Target, the Sm-like protein LSm1 from flowering plants: MPWSDADHTLFSSSLASYLDRKILILLRDGRKILGTFRSFDQYANIVLEGTSERVMVGNLYCDIPLGLYVIRRENVVLIGERESAEEELSPHMTCVSAAEIKRAQKAEKDAAELKGSMRKRMEFLDFD

Starting binder, a nanobody: EVQLVESGGGLVQAGGSLRLSCVASGITIENEALAWYRQPPGNERDWVATILGDMTDYADSVKGRFTVSRDNAKNTLYLQMNSLEPEDTATYYCWDLQLDIWGQGTLVTVSS

Structure prediction before any mutation:
């Protein structure tokens, strides 16, 4: 969506209602960030404390600690209360270690890169 | 154009101390959110410490032993590591969270 000075002001005003709350932020790249919202600047860059990235691969998940963290406003898709994120975990999700989830995530990424590389080769062959 | 270059890594005995440096060029670090991450051998990068303005934060595994700081005149981020343990063996990276720029890393090996 296009941003204007008016849109930025309205977003910042709405953002203030989340101060000191435990929130979930969905980023444009699909990452889910959980943390306590502590401050934002005039450009609505968001500072979180006690921050974790929730990584989910198949039925596995892990909350990987990030600590004090800053999120740029252009990367934010959605902000909500963390309690809703906890309710979204289904009962058959399995919490695993950071090492396990990172290995699973890498395997999924490697498979996606192989698929993407094949698609790029097919697109190259289709050039007119 | 913007670069972060880590240095100060090396071999140190358990219980020892080491100070890492991350020199920035192409950007003034005074108002940047900067972090140290580490990658133990055969593992992924783990968060170590973050500094933003006067705020600092540390992973539980390093609290009380590691201190992050900066020297704005030298445009340099530091990580003071005390009471080092073999589990601290890793390649240490500095990261600018806002620009999403990483350094190349500096290796720290802690022997028992």
């Amino acid at each position: 969506m296009p941003w204007s000075d008016a849109d930025h002001t309205l977003f910042s005003s709405s953002l203030a209602s989340y101060l000191d709350r435990k929130i979930l932020i969905l980023l444009r790249d699909g990452r889910k960030i959980l943390g306590t919202f502590r401050s934002f600047d005039q450009y609505a860059n968001i500072v979180l404390e006690g921050t974790s990235e929730r990584v989910m691969v198949g039925n596995l998940y892990c909350d990987i600690p990030l600590g004090l963290y800053v999120i740029r406003r252009e990367n934010v898709v959605l902000i909500g209360e963390r309690e809703s994120a906890e309710e979204e975990l289904s009962p058959h999700m399995t919490c695993v270690s950071a090492a396990e989830i990172k290995r699973a995530q890498k395997a999924e990424k490697d498979a996606a890169e192989l698929k993407g590389s094949m698609r790029k080769r097919m697109e190259f062959l289709d050039f007119d | 154009e913007v670069q972060l270059v880590e240095s100060g890594g090396g071999l140190v005995q358990a219980g020892g101390s080491l100070r890492l440096s991350c020199v920035a060029s192409g950007i003034t670090i005074e108002n940047e959110a900067l972090a140290w991450y580490r990658q133990p051998p055969g593992n992924e990068r783990d968060w170590v410490a973050t500094i933003l303005g006067d705020m600092t934060d540390y992973a539980d595994s390093v609290k009380g032993r590691f201190t992050v700081s900066r020297d704005n005149a030298k445009n340099t981020l530091y990580l003071q590591m005390n009471s080092l343990e073999p589990e601290d063996t890793a390649t240490y990276y500095c990261w600018d969270l806002q620009l999403d720029i990483w350094g190349q890393g500096t290796l720290v090996t802690v022997s028992s």

The site lies mainly on the target's strands and loops, taking in Val47, Glu49, Gly50, the stretch from Pro65 to Val70, and Arg72, with Lys102 on a helix. Nanobody Ala33 in CDR1 meets target Val70, CDR2 covers Val47, Gly67 and Leu68, and CDR3 reaches Tyr69 and Arg72. Framework Trp47 lies against target Leu66 and Gly67, while framework residues 44 to 46 engage Lys102. Numbering is sequential along each chain, not by an antibody scheme.

All structures and outcomes here are computed predictions, untested by experiment. Each mutant is compared with the template, the best design up to that point; mutations are always in the nanobody.

## Mutant 1

Leu52 to Val, Gln98 to Lys and Leu99 to Pro are together predicted to be severely damaging. No reliable pose remains. In the template, Leu52 rests on target Val47 and residue 98 hydrogen-bonds through backbone to target Arg72. Lysine might repel that arginine, and proline might constrain CDR3.

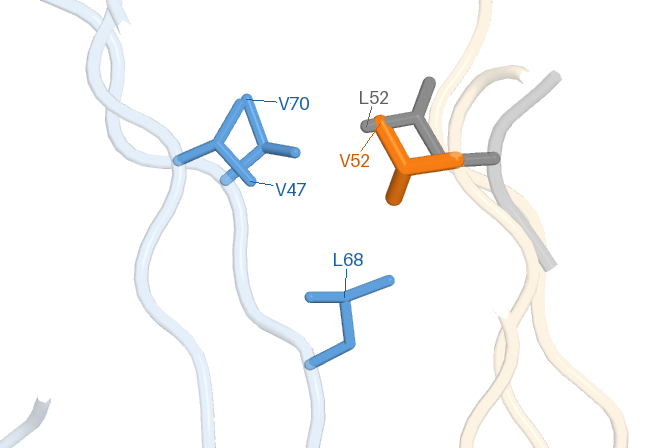
Leu52 to Val near target Val47, Leu68 and Val70, with the old side chain gray, the new one orange and target residues blue. Throughout, dashed lines are the polar contacts of just the one model drawn; some don't hold up in repeat predictions, and the text doesn't count them.

## Mutant 2

With Leu97 to Gln, Gln98 to Trp and Leu99 to Ala, the modelled interface improves. Gln97 keeps leucine's contact with target Tyr69 and adds hydrogen bonds to the backbone of Leu68 and Val70; an amide plausibly suits these exposed peptide groups. Trp98 trades a hydrogen bond for packing against target Asn45, Val70 and Arg72. Ala99 makes no lasting contact, and nanobody Thr50 loses its bond to target Leu68. This becomes the template.

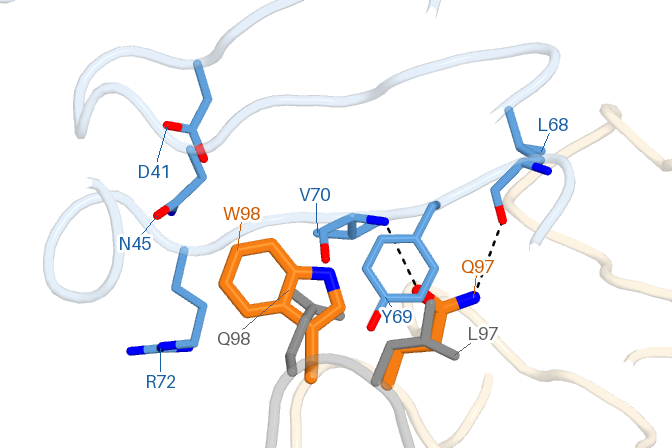
Leu97 to Gln and Gln98 to Trp beside target Asn45, Leu68, Tyr69, Val70 and Arg72.

## Mutant 3

Thr50 to Pro, Leu52 to Phe and Gln97 to Val are expected to hurt badly. The binder finds no dependable placement. Valine cannot supply glutamine's side-chain hydrogen bonds, though the CDR2 changes over target Leu68 and Val47 may also contribute.

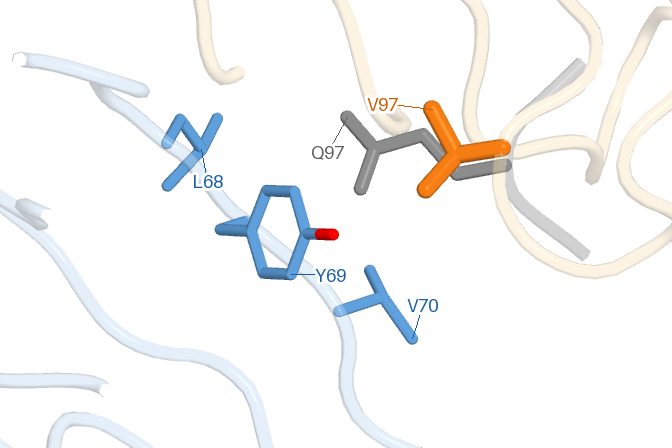
Gln97 to Val, overlaid on the template's pose, with target Leu68, Tyr69 and Val70.

## Mutant 4

The modelled interface deteriorates sharply with Asp57 to Glu, Gln97 to Leu and Trp98 to Asp. Its geometry becomes uncertain. Residue 57, which bonded to the backbone of target Leu68, lengthens, while CDR3 gives up both its amide and the ring covering target Val70 and Arg72.

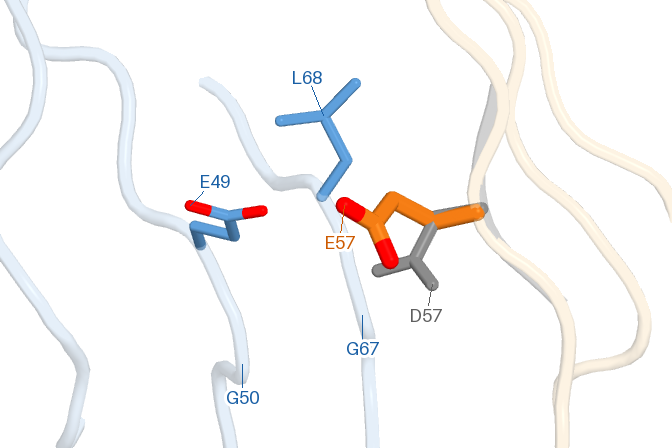
Asp57 to Glu, overlaid on the template's pose, with target Glu49, Gly50, Gly67 and Leu68.

## Mutant 5

Combining Thr50 to Trp, Leu52 to Met and Trp98 to Tyr is predicted to be very damaging. No convincing complex forms. Tryptophan may be too bulky for threonine's place against target Leu68, but its effect cannot be separated from the two milder substitutions.

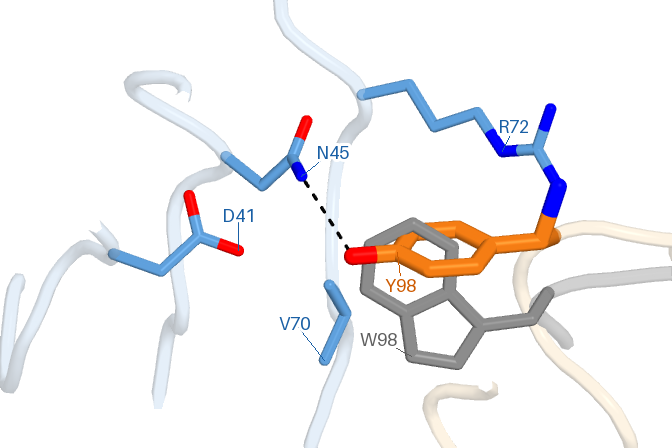
Trp98 to Tyr near target Asp41, Asn45, Val70 and Arg72.

## Mutant 6

Ala33 to Gly, Asp57 to Met and Gln97 to Asn are expected to hurt considerably. The pose is unresolved. Glycine removes the methyl touching target Val70, methionine lacks aspartate's hydrogen-bonding oxygens, and asparagine may be too short to reach the target backbone.

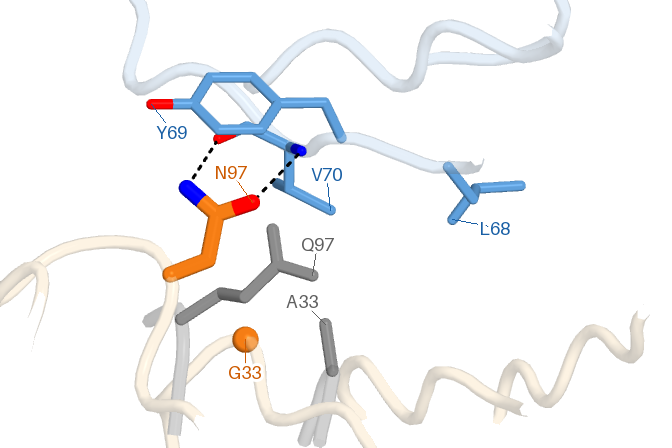
Gln97 to Asn and Ala33 to Gly beside target Leu68, Tyr69 and Val70.

## Mutant 7

With Ala33 to Met, Thr50 to Met and Leu52 to Ile, the modelled interface deteriorates greatly. No trustworthy pose emerges. The original residues cover target Val70, Leu68 and Val47, respectively. Although the replacements are hydrophobic, two long methionines may overfill this patch.

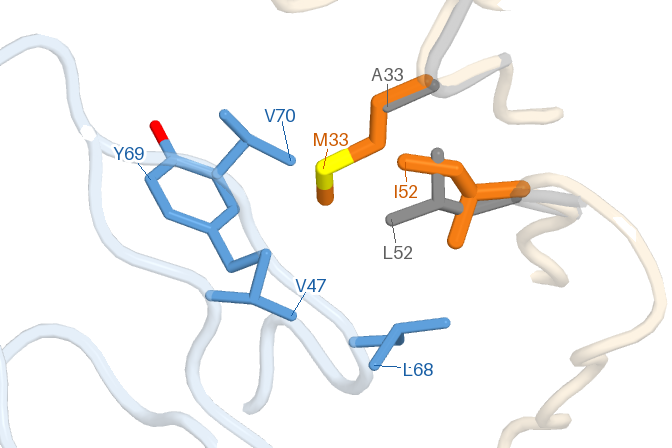
Leu52 to Ile and Ala33 to Met, overlaid on the template's pose, with target Val47, Leu68 and Val70.

## Mutant 8

Ala33 to Pro with Trp95 to Phe is predicted to be advantageous. Pro33 retains the contact with target Val70, whereas the smaller Phe95 loses steady touch with target Tyr69. The contacts do not explain the gain, though proline may stiffen CDR1. Both mutations enter the template.

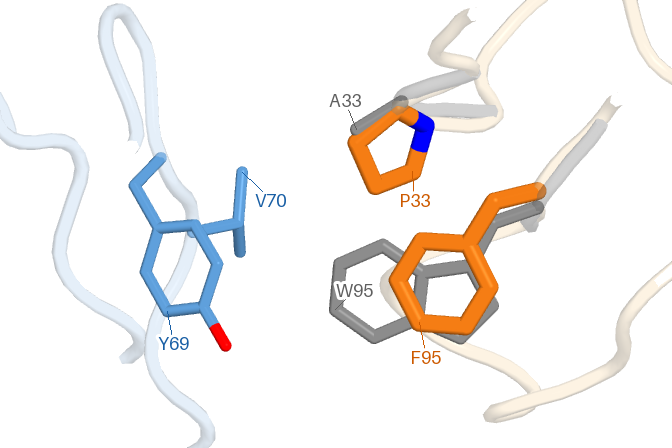
Ala33 to Pro and Trp95 to Phe beside target Tyr69 and Val70.

## Mutant 9

Pro33 to Val, Thr50 to Ala and Trp98 to Tyr are expected to hurt substantially. Val33 and Ala50 still meet target Val70 and Leu68. Tyr98 lies against target Val70 and Arg72, but lacks the Asn45 contact and the backbone bond to Arg72 that Trp98 makes in this template. Nanobody Asp57 gains contacts with target Gly50 and Gly67 while nearing the like-charged Glu49. These shifts do not clearly account for so large a decline.

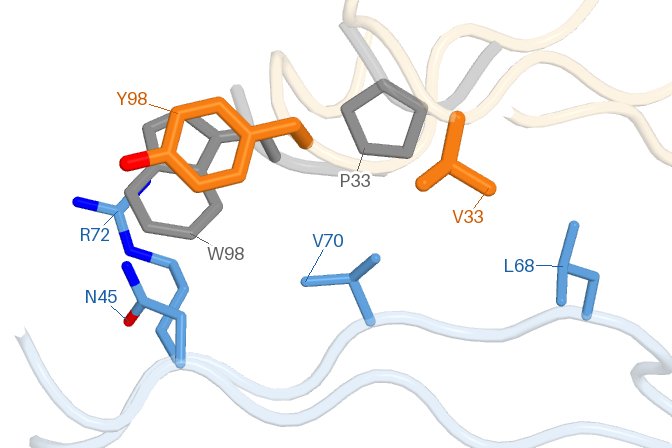
Trp98 to Tyr and Pro33 to Val near target Asn45, Leu68, Val70 and Arg72.

## Mutant 10

Thr50 to Pro, Leu52 to Val and Trp98 to Val are predicted to be tolerated, with little net change. Pro50 stays on target Leu68, and Val52 touches both Val47 and Leu68. Val98 keeps target Asn45 and the backbone bond to Arg72, with less packing. Nanobody Trp47 gains a bond to target Pro65, while Gln97 trades its Tyr69 contact and Leu68 bond for packing on Val70. Pro50 and Val52 each appeared in poor mutants earlier, so context evidently matters. The template stands.

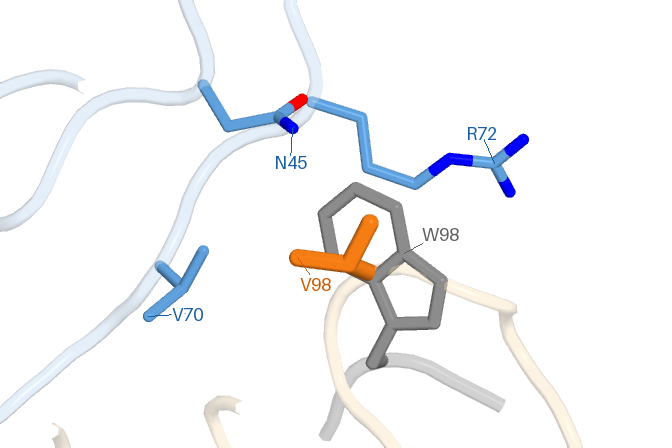
Trp98 to Val beside target Asn45, Val70 and Arg72.

## Mutant 11

Asp57 to Glu, Phe95 to Trp and Trp98 to Gly are together expected to help. The longer Glu57 hydrogen-bonds to the backbone of target Gly50 as well as Leu68, and adds packing against Glu49 and Gly67, despite Glu49's like charge. Trp95 recovers target Tyr69. Gly98 only grazes target Arg72, and nanobody Gln97 loses its bond to Leu68. The gains at 57 and 95 presumably outweigh these losses, and all three mutations are carried forward.

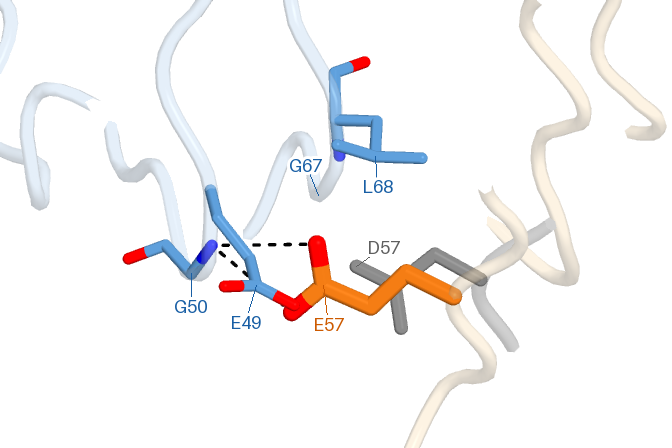
Asp57 to Glu among target Glu49, Gly50, Gly67 and Leu68.

## Mutant 12

The modelled interface deteriorates markedly on changing Pro33 to Tyr and Gln97 to Tyr. The binder has no settled position. Both sites adjoin target Val70, where two large rings could crowd each other, and the amide that bonded to its backbone is gone.

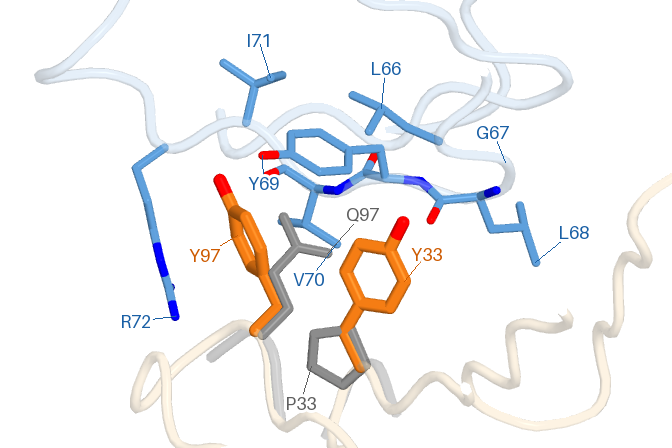
Gln97 to Tyr and Pro33 to Tyr, overlaid on the template's pose, with target Leu66 through Arg72.

## Mutant 13

Pro33 to Arg, Thr50 to Glu and Leu52 to Lys are predicted to be highly damaging. No credible pose survives. Three charges replace residues facing target Val70, Leu68 and Val47, whose nonpolar side chains would offer little compensation for stripping away water.

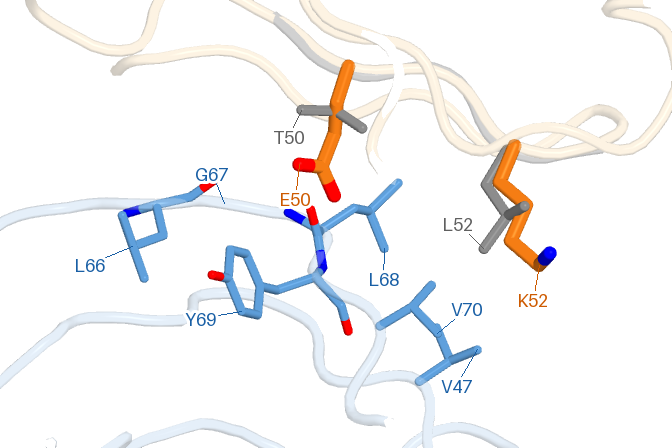
Leu52 to Lys and Thr50 to Glu, overlaid on the template's pose, with target Val47, Leu68 and Val70.

## Mutant 14

Thr56 to Leu, Glu57 to Trp and Gln97 to Phe are expected to hurt severely. The pose shifts, and the marginal residue 56 loses touch. Trp57 lies on target Val47 and Leu68, and Phe97 on Tyr69 and Val70, but neither retains its predecessor's bonds to the backbone. Nanobody Leu52 leaves target Val47, and framework Trp47 loses its bond to target Leu66. New framework contacts, including a salt bridge from Glu44 to target Lys102, apparently cannot compensate.

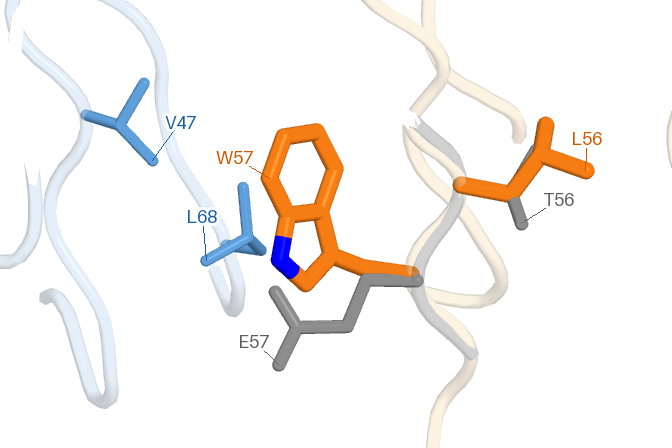
Glu57 to Trp and Thr56 to Leu near target Val47 and Leu68, with the old binder overlaid on the new pose.

## Mutant 15

With Thr50 to His, Leu52 to Gly and Glu57 to Thr, the modelled interface deteriorates steeply. The docking is unreliable. Histidine adds polar bulk against target Leu68, glycine uncovers Val47, and threonine is probably too short to bridge target Gly50 and Leu68.

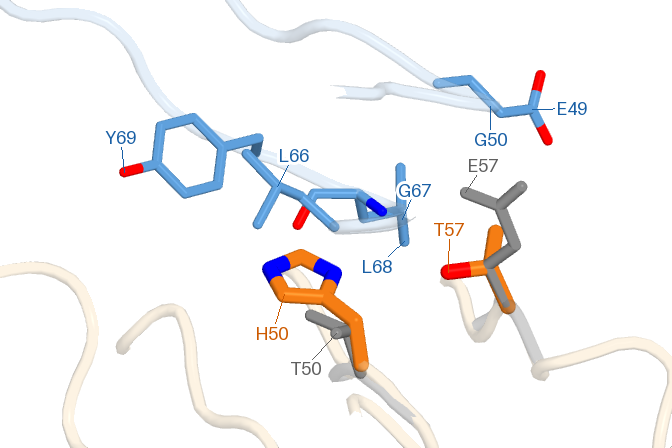
Glu57 to Thr and Thr50 to His, overlaid on the template's pose, with target Glu49, Gly50, Gly67 and Leu68.

## Mutant 16

Pro33 to Leu, Leu52 to Glu and Thr56 to Asn are predicted to be strongly damaging. No well-defined complex results. A carboxylate against target Val47 and extra bulk against Val70 are likelier causes than the change at 56, which scarcely meets the target.

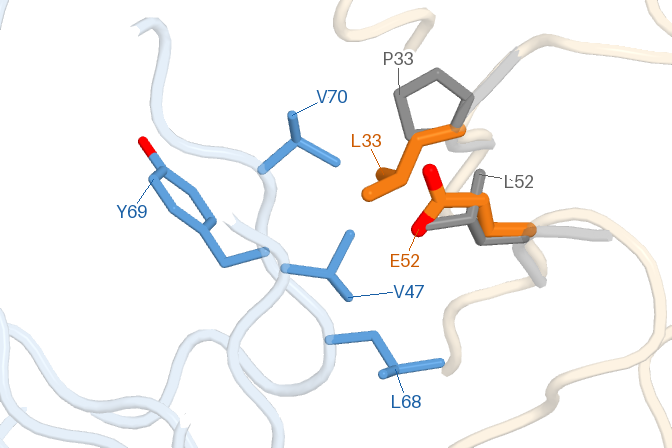
Leu52 to Glu and Pro33 to Leu, overlaid on the template's pose, with target Val47, Leu68 and Val70.

## Mutant 17

Thr50 to Val with Leu52 to Phe is expected to hurt a great deal. Val50 still rests on target Leu68, Phe52 extends from Val47 to Val70, and nanobody Met55 also reaches Val47. The added packing leaves the decline unexplained; strain from the ring or loss of threonine's hydroxyl may matter.

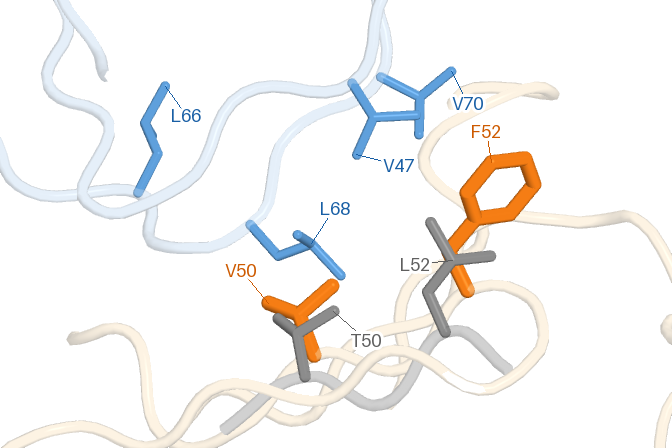
Leu52 to Phe and Thr50 to Val near target Val47, Leu66, Leu68 and Val70.

## What the target wants

Mutant 11 is the best design, with a confidently modelled interface predicted to be far better than the starting one. It differs from the start by Pro33, Glu57, Gln97, Gly98 and Ala99.

Final sequence: EVQLVESGGGLVQAGGSLRLSCVASGITIENEPLAWYRQPPGNERDWVATILGDMTEYADSVKGRFTVSRDNAKNTLYLQMNSLEPEDTATYYCWDQGADIWGQGTLVTVSS

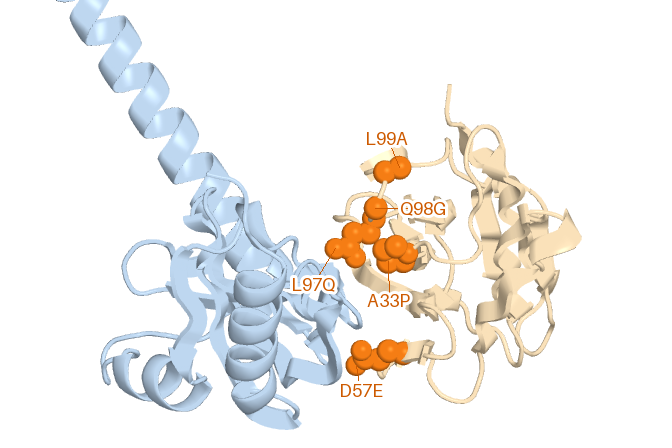
The final complex, with the target pale blue, the binder pale orange and side chains that differ from the start as orange spheres.

The predictions favor modest, uncharged side chains over the target's hydrophobic patch: proline or alanine at 33 against Val70, threonine at 50 against Leu68, and leucine at 52 against Val47. Around them, they favor polar groups that reach the target's backbone, with Glu57 bonding to Gly50 and Leu68, and Gln97 to Val70. Nanobody Trp95 covers target Tyr69, while 98 and 99 can be small. Nanobody Trp47, Met55 and Glu44 also contribute contacts, but are never varied.

The modelled results argue against charges or large side chains at 33, 50 and 52, and against exchanging the hydrogen bonds at 57 and 97 for hydrophobic bulk. Because every mutant combines changes, these preferences are inferred from patterns across the series.